# Refining a minibinder against a Mesorhabditis lipid-recognition protein

The starting design is a 63-residue, three-helix minibinder set against an MD-2-related lipid-recognition domain-containing protein from Mesorhabditis. All structures and binding effects here are computed, so however reasonable they look, none is a measurement.

Target sequence: MRLQILFSVFTLGYACDLTKEKNWPNGTFSAFHWWQCGGTTTYFSAKTLDLKGQSAYPIHLTEPLIVETEWETKAEFSKGTIATITLWSYGGVLGCQWSEVPTLGLLSRLDACSHGVPCPIPSGKQITRITLDFSNFGSVIRLLKDNTPYQLQYELKDESTGESSCMLSQARAFTK

Starting binder: QKFLSLEEFAKKMLERYKEEKKAKAAGKPYNFKEATKDLLGPIEDPKKLVKYAEAFYKLLEKQ

The predicted pose of the binder on its target:
Amino acid sequence: MRLQILFSVFTLGYACDLTKEKNWPNGTFSAFHWWQCGGTTTYFSAKTLDLKGQSAYPIHLTEPLIVETEWETKAEFSKGTIATITLWSYGGVLGCQWSEVPTLGLLSRLDACSHGVPCPIPSGKQITRITLDFSNFGSVIRLLKDNTPYQLQYELKDESTGESSCMLSQARAFTK
Amino acid sequence: QKFLSLEEFAKKMLERYKEEKKAKAAGKPYNFKEATKDLLGPIEDPKKLVKYAEAFYKLLEKQ
Repeated sequence: MRLQILFSVFTLGYACDLTKEKNWPNGTFSAFHWWQCGGTTTYFSAKTLDLKGQSAYPIHLTEPLIVETEWETKAEFSKGTIATITLWSYGGVLGCQWSEVPTLGLLSRLDACSHGVPCPIPSGKQITRITLDFSNFGSVIRLLKDNTPYQLQYELKDESTGESSCMLSQARAFTK
Repeated sequence: QKFLSLEEFAKKMLERYKEEKKAKAAGKPYNFKEATKDLLGPIEDPKKLVKYAEAFYKLLEKQ
């Protein structure tokens, strides 16, 4: 009886306990984490800003998210640039796992220039602020747990110039 | 064109979502995008897609 109870407690203890900072991926409890996932554009730095343009973390999905990046494009991102966003949540009953959020194509092949990209973005090394406004994504936010890690893949593609970018990021986000 | 009702769409989407969760728990691959092409492909209007997605999310929220 006592040993079975301890075994059951240990089995249930495999759930993802995000009250403990050590269970957060890549230091995301305290800091924005990002890396390049492909494309012709090279990323040098990225940080999250509040609406006043000051560095701010964690992020709040109920407000526009501003990401300031230093990057180098080999060609222009013109008015025809397409943005695609993929989102994962972190959690699980059997331990901490990434799970893709079912966005159902709502965030695929968006007109980047009307969704926070300051087109045109000329070729060359520059600092750019990209705004992600999840108000058109509000129904998906209802599915998201508050104060947990999220992973986001942000892709840009300009089929006319051939320029492309891919950034993966992980961040602590509030949904309320 | 053969459009499902909001309720029929949401139920079928939920079935595919549960299939993905079962496959993941068993360590098996599952491509949700491919498995849902038949449900999402007919929906070409972005405003219509929002309504269909909302129906699915409401049903999923009850899980």

The binder gathers hydrophobic side chains around one target loop. Its Tyr17, Phe32 and Phe56 meet the target's Pro102; Met13, Leu40 and Phe56 meet Leu104; and Leu49 and Ala53 meet Leu106. Binder Tyr57 reaches from this loop to a target helix, where the binder's Glu54, Leu60 and Glu61 engage Ser139, Leu143 and Arg142, respectively. Elsewhere, binder Lys24 hydrogen-bonds to the target's Ser99 and the Trp98 backbone.

Each mutant is built on the running best and compared with it. Mutations always refer to the binder.

## 1. Y17N, E54Y and F56L

The mutant combining Y17N, E54Y and F56L is predicted to bind far worse, with no reliable placement on the target. It removes two rings that cover the target's Pro102 and replaces the carboxylate bonded to Ser139. Any of these losses could matter.

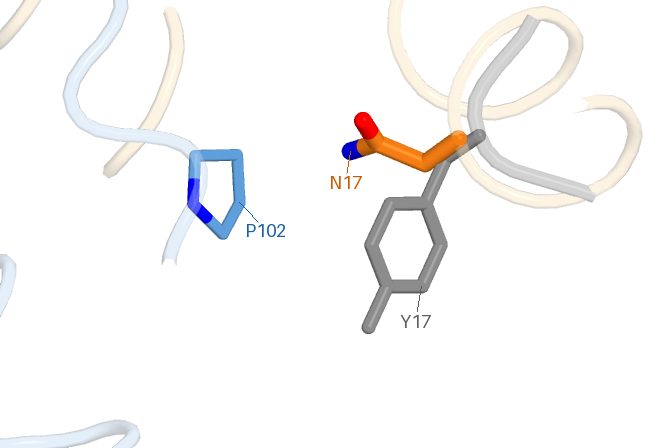
Y17N near target Pro102, overlaid on the earlier pose, with the old side chain gray, the new one orange and target residues blue. Here and below, any dashes link polar atoms that lie close in one sampled model; the text counts only contacts that most of the models share.

## 2. M13P, L40F and L60F

Predicted binding is much worse with M13P, L40F and L60F, and the binder's position becomes uncertain. Proline may disrupt helix 1, where Met13 touches the target's Leu104. The phenylalanines could also crowd spaces that leucines fill beside target Leu104 and Leu143.

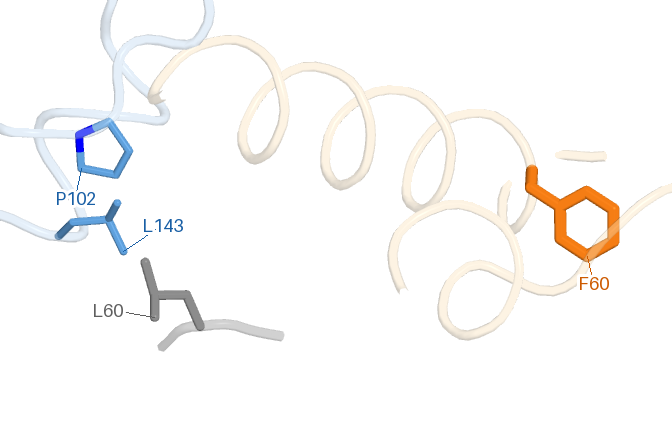
L60F overlaid on the earlier pose, with target Pro102 and Leu143.

## 3. E54D

With E54D alone, the binder is predicted to bind about as well as before. Aspartate is one carbon shorter than glutamate but keeps both the charge and the hydrogen bond to the target's Ser139. The starting design remains the running best.

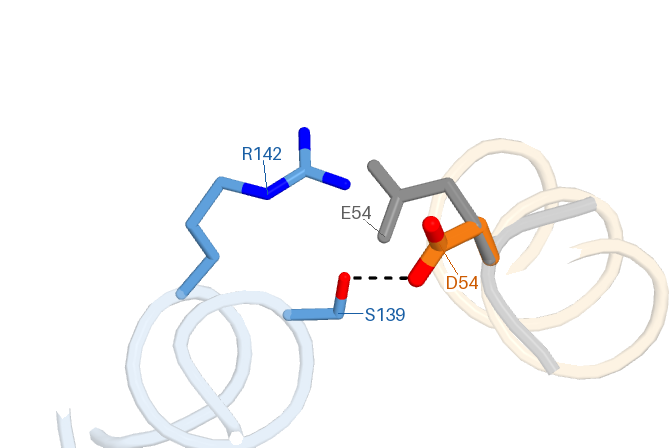
E54D with target Ser139 and Arg142.

## 4. E54L

E54L is predicted to bind far worse and yields no dependable pose. Leucine resembles aspartate in shape, but its side chain cannot hydrogen-bond to the target's Ser139. Comparing the two suggests that this helix 3 position needs a polar, perhaps specifically acidic, group.

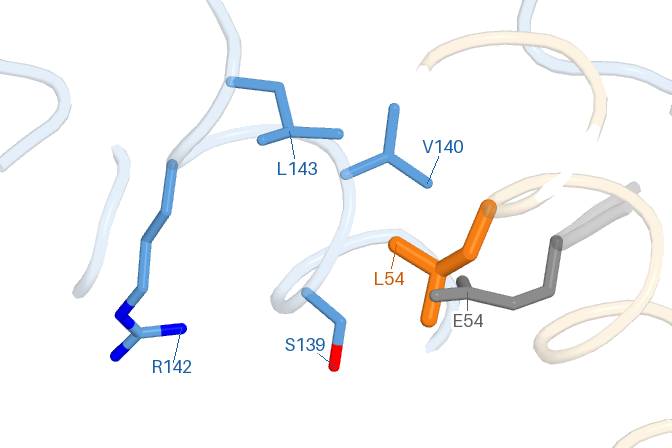
E54L with target Ser139, Val140, Arg142 and Leu143.

## 5. L40V, Y57R and E61K

Together, L40V, Y57R and E61K make predicted binding much worse, leaving the complex poorly defined. Valine has less reach toward the target's Leu104, and arginine puts a charge where Tyr57 lies among hydrophobic residues. Lysine replaces the salt bridge to target Arg142 with likely repulsion.

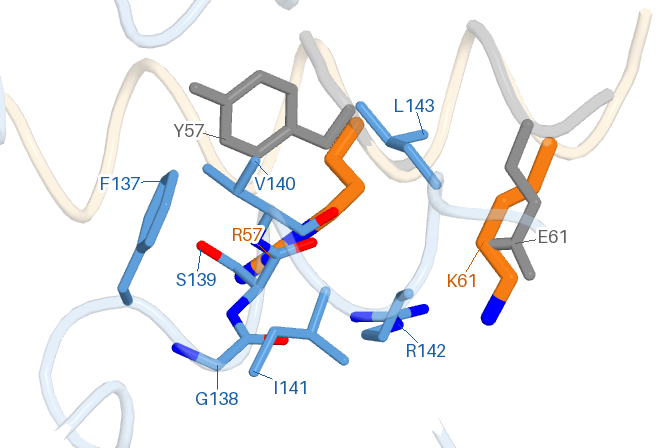
Y57R and E61K overlaid on the earlier pose, near target Ser139, Val140, Arg142 and Leu143.

## 6. F32W, V50M and E61M

A mutant carrying F32W, V50M and E61M is predicted to bind far worse, without settling convincingly on the target. Larger side chains replace Phe32, against the target's Pro102, and Val50, which only brushes Leu106. Methionine at 61 cannot form the Arg142 salt bridge. Crowding and lost charge are both possible causes.

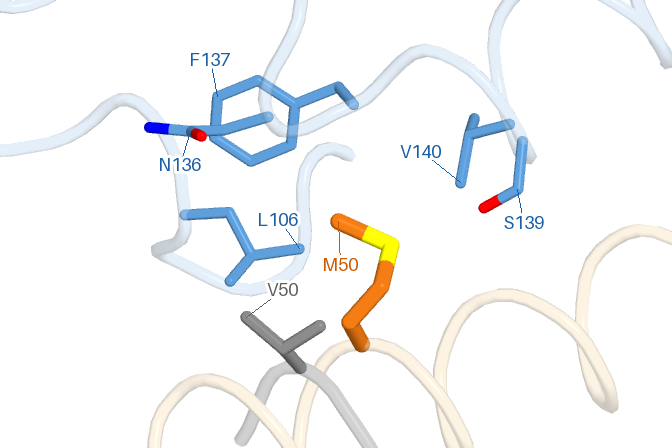
V50M with target Leu106, Phe137 and Val140.

## 7. M13F, F32Y and Y57F

M13F, F32Y and Y57F bring a large drop in predicted binding, and no trustworthy pose emerges. A rigid ring replaces flexible methionine at the target's Leu104, and a hydroxyl is added near Pro102. Meanwhile, position 57 loses the hydroxyl that bonds to the Pro102 backbone. Even conservative swaps can add up.

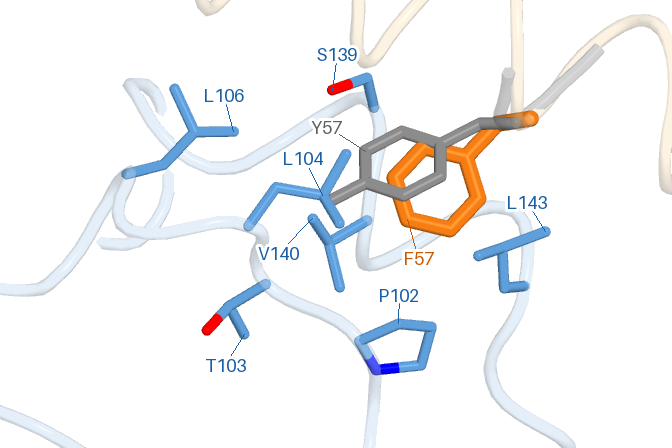
Y57F overlaid on the earlier pose, with target Pro102, Thr103, Leu104 and Val140.

## 8. K18Q, K21F and P46Y

The combination of K18Q, K21F and P46Y is predicted to bind better and becomes the running best. In helix 3, Pro46 has no lasting target contact, whereas Tyr46 hydrogen-bonds to the target's Leu106 backbone and rests against Leu106 and Leu110. In helix 1, position 18 stays off the interface and position 21 loses its faint contact with Ser99.

Other contacts shift too: target Leu104 trades the binder's Met13, Leu40 and Tyr57 for Tyr17, and binder Glu61 reaches Leu143. Tyr46 is a plausible source of the gain, though its effect is not isolated.

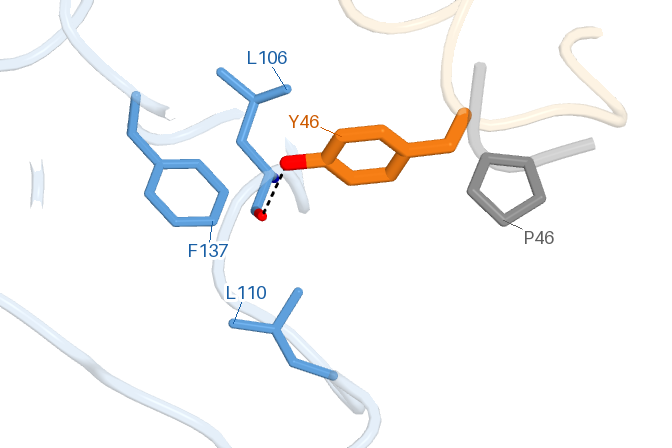
P46Y with target Leu106, Leu110 and Phe137.

## 9. L14Q, F21W and L40K

Adding L14Q, F21W and L40K gives a mutant predicted to bind much worse, with no clear docking position. Neither Leu14 nor Phe21 holds a steady target contact, and Leu40 only grazes the target's Leu104, so lost contacts explain little. Replacing two leucines with polar residues may instead weaken the binder's own core.

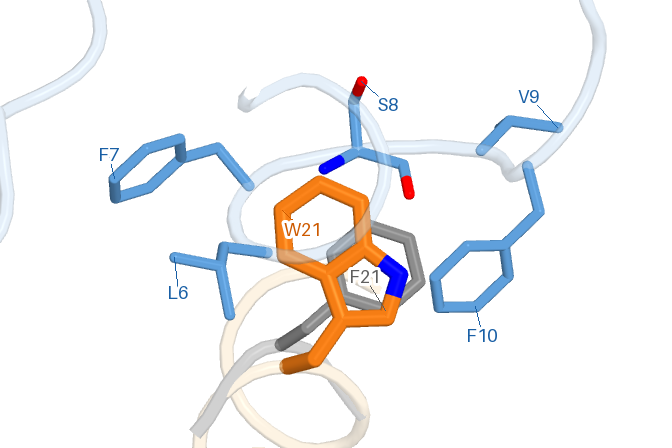
F21W overlaid on the earlier pose, near target Leu6 through Phe10.

## 10. L49E

On its own, L49E is predicted to bind far worse, and the pose becomes unreliable. Leu49, in helix 3, lies against the target's Gly105 and Leu106. Glutamate would have to give up water there with no compensating charge, which probably explains the cost.

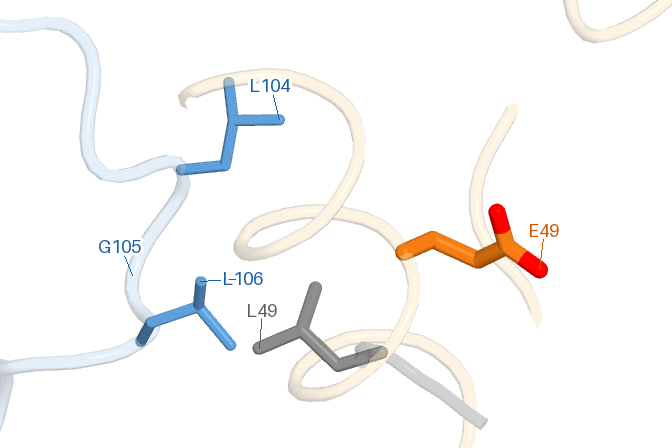
L49E overlaid on the earlier pose, with target Leu104, Gly105 and Leu106.

## 11. Y17S, E61G and Q63V

Y17S, E61G and Q63V leave the binder predicted to bind much worse, in no well-defined orientation. Serine cannot cover the target's Pro102 and Leu104 as Tyr17 does. Glycine gives up the Arg142 salt bridge and Leu143 contact and may loosen helix 3. The terminal Gln63 has no regular target partner to lose.

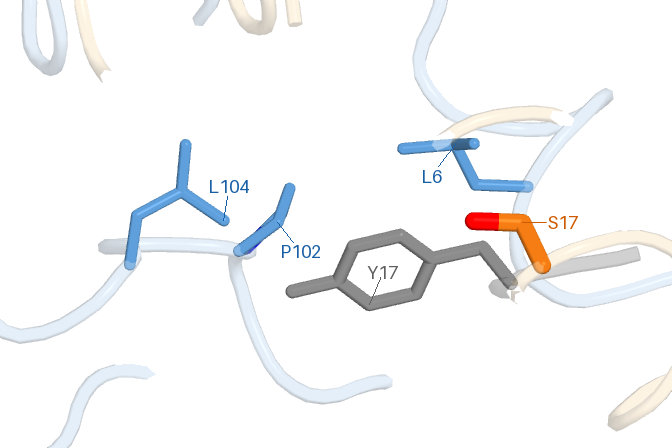
Y17S overlaid on the earlier pose, with target Leu6, Pro102 and Leu104.

## 12. F21V

The single mutation F21V is predicted to bind better, making it the running best. Val21 only skims the target's Leu94, but the binder's Met13, Leu40 and Tyr57 regain Leu104. Binder Tyr17 leaves Leu104, and Glu61 loses Arg142 and Leu143. The gain may reflect this reseating more than any contact from valine itself.

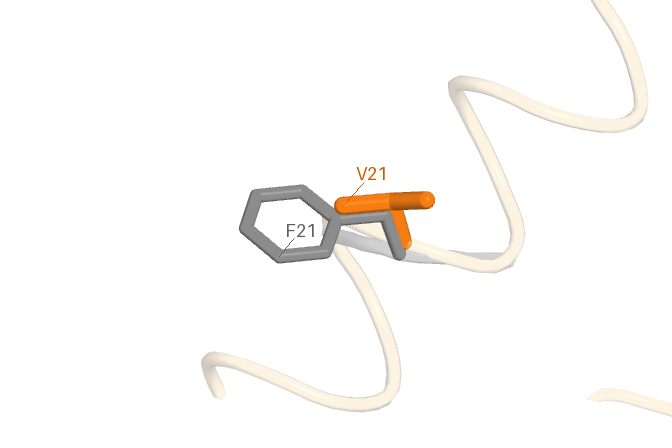
F21V, with the old binder overlaid on the new pose and no target residue near enough to draw.

## 13. E54D

In this background, E54D leaves predicted binding essentially unchanged. Asp54 keeps the hydrogen bond and packing with the target's Ser139 and adds a salt bridge to Arg142. The binder's Lys58 and Glu61 also engage Arg142. More contacts need not mean a better design, and the running best keeps Glu54.

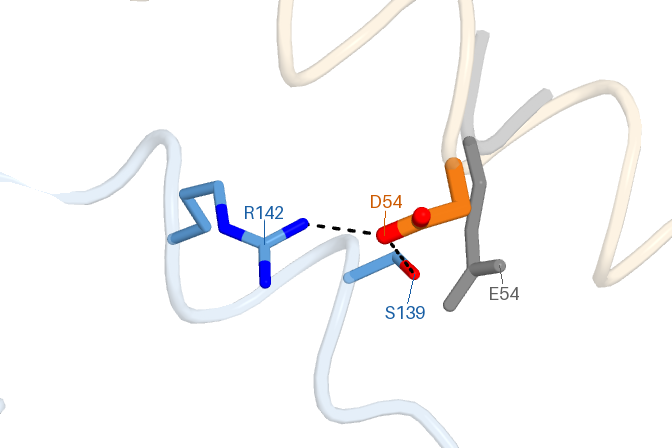
E54D beside target Ser139 and Arg142.

## 14. V21F, G41S and E54D

With V21F, G41S and E54D, the binder is predicted to bind far worse and cannot be placed with confidence. Phenylalanine reverses the earlier valine gain near the target's Leu94, while aspartate alone is tolerated at Ser139. Gly41 has no persistent target contact, but serine could disturb the backbone of helix 2. The contacts do not settle the cause.

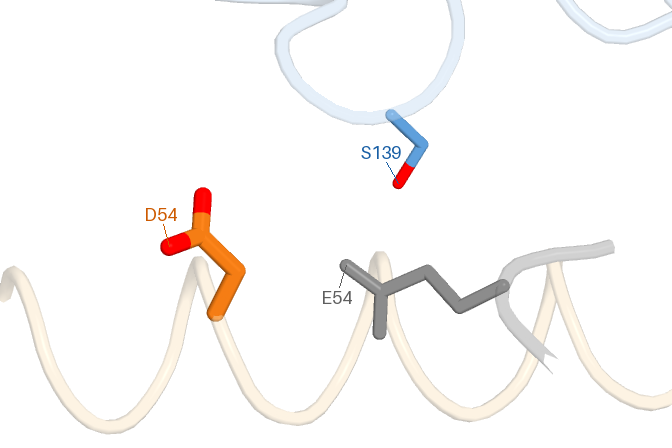
E54D overlaid on the earlier pose, with target Ser139.

## 15. V21F, K48L and E54D

The mutant with V21F, K48L and E54D is predicted to bind better and takes over as the running best. Phe21 now nestles against the target's Val93 and Leu94, and Asp54 holds the Ser139 hydrogen bond. Binder Lys24 gains contact with Gln97, and Glu61 recovers its Arg142 salt bridge.

Position 48, in helix 3, stays clear of the target, so any benefit from leucine is probably indirect. This mutant differs from the previous one only at 41 and 48, which suggests that the value of Phe21 depends on the rest of the binder.

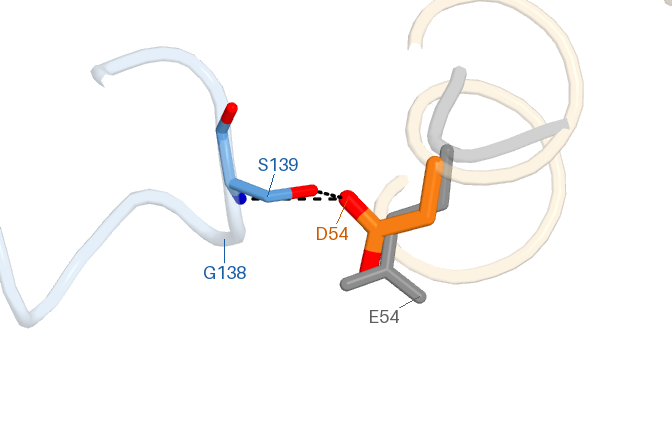
E54D with target Gly138 and Ser139.

## 16. Y17I, K24N and Y57F

Y17I, K24N and Y57F are together predicted to bind much worse. Ile17 still touches the target's Pro102, but the shorter Asn24 loses Gln97 and the hydrogen bonds to Ser99 and the Trp98 backbone, retaining only a glancing contact with Leu94. Phe57 keeps most of its packing but loses Leu143 and the hydrogen bonds to the Pro102 and Thr103 backbone.

The binder's Ala25 and Phe56 also part from Leu94 and Pro102, respectively. The lost hydrogen bonds are a likely explanation, though the mutations cannot be weighed separately.

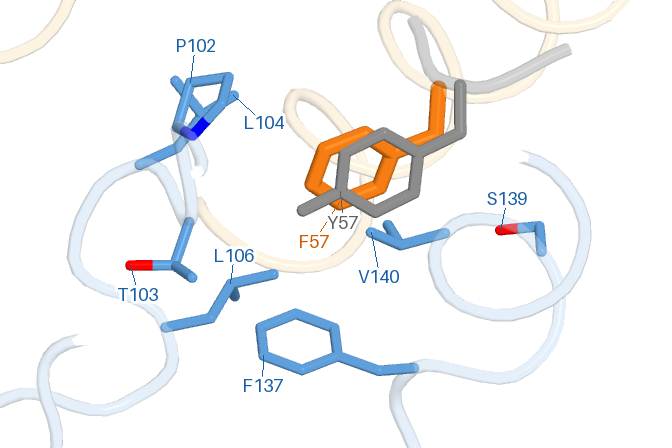
Y57F with target Pro102, Thr103, Leu104, Leu106, Ser139 and Val140.

## 17. F32W, L40I and L49E

Predicted binding is far worse for F32W, L40I and L49E, with no credible pose. The first two reshape side chains against the target's Pro102 and Leu104. The third again puts a charge beside Leu106 and, given its earlier effect alone, may be enough to explain the result.

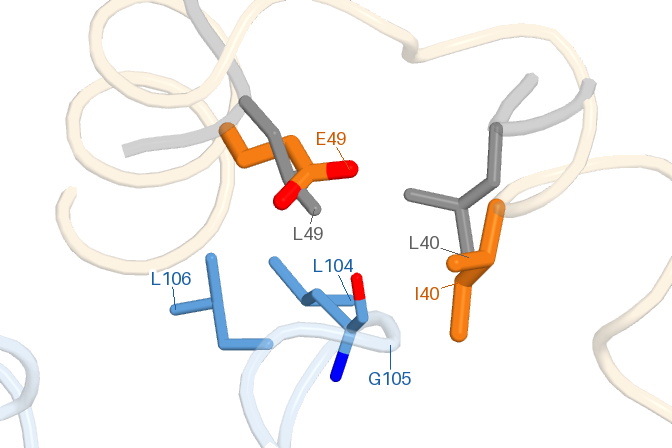
L49E and L40I with target Leu104, Gly105 and Leu106.

## What the target favors

The best design overall is mutant 15, which carries K18Q, K21F, P46Y, K48L and E54D. It is predicted to bind far better than the starting design, with a confidently modelled interface.

Final binder: QKFLSLEEFAKKMLERYQEEFKAKAAGKPYNFKEATKDLLGPIEDYKLLVKYADAFYKLLEKQ

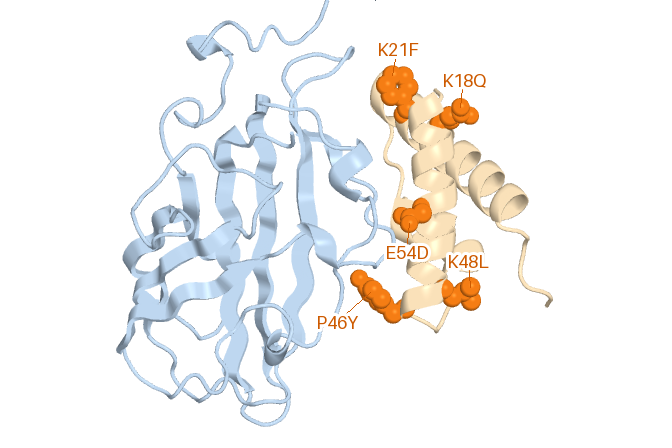
The final complex, with the target pale blue, the binder pale orange and side chains that differ from the start as orange spheres.

The predictions favor hydrophobic cover for the target loop: the binder's Tyr17, Phe32 and Phe56 at Pro102, Met13 and Leu40 at Leu104, and Tyr46, Leu49, Val50 and Ala53 at Leu106. Binder Leu60 covers Leu143. Position 21 suits a hydrophobic residue near target Leu94, with the preferred size depending on context.

They also favor well-placed polar groups. Binder Tyr46 and Tyr57 combine packing with hydrogen bonds to the loop's backbone, and the long Lys24 reaches target Trp98 and Ser99. Either acidic residue serves at 54 opposite Ser139, while Glu61 complements Arg142.

The clearest things to avoid are a negative charge at 49 and leucine at 54, each costly alone in the predictions. Replacing the binder's Tyr17, Lys24, Phe32, Leu40, Tyr57 or Glu61 also looks risky, although that evidence comes only from combined mutations.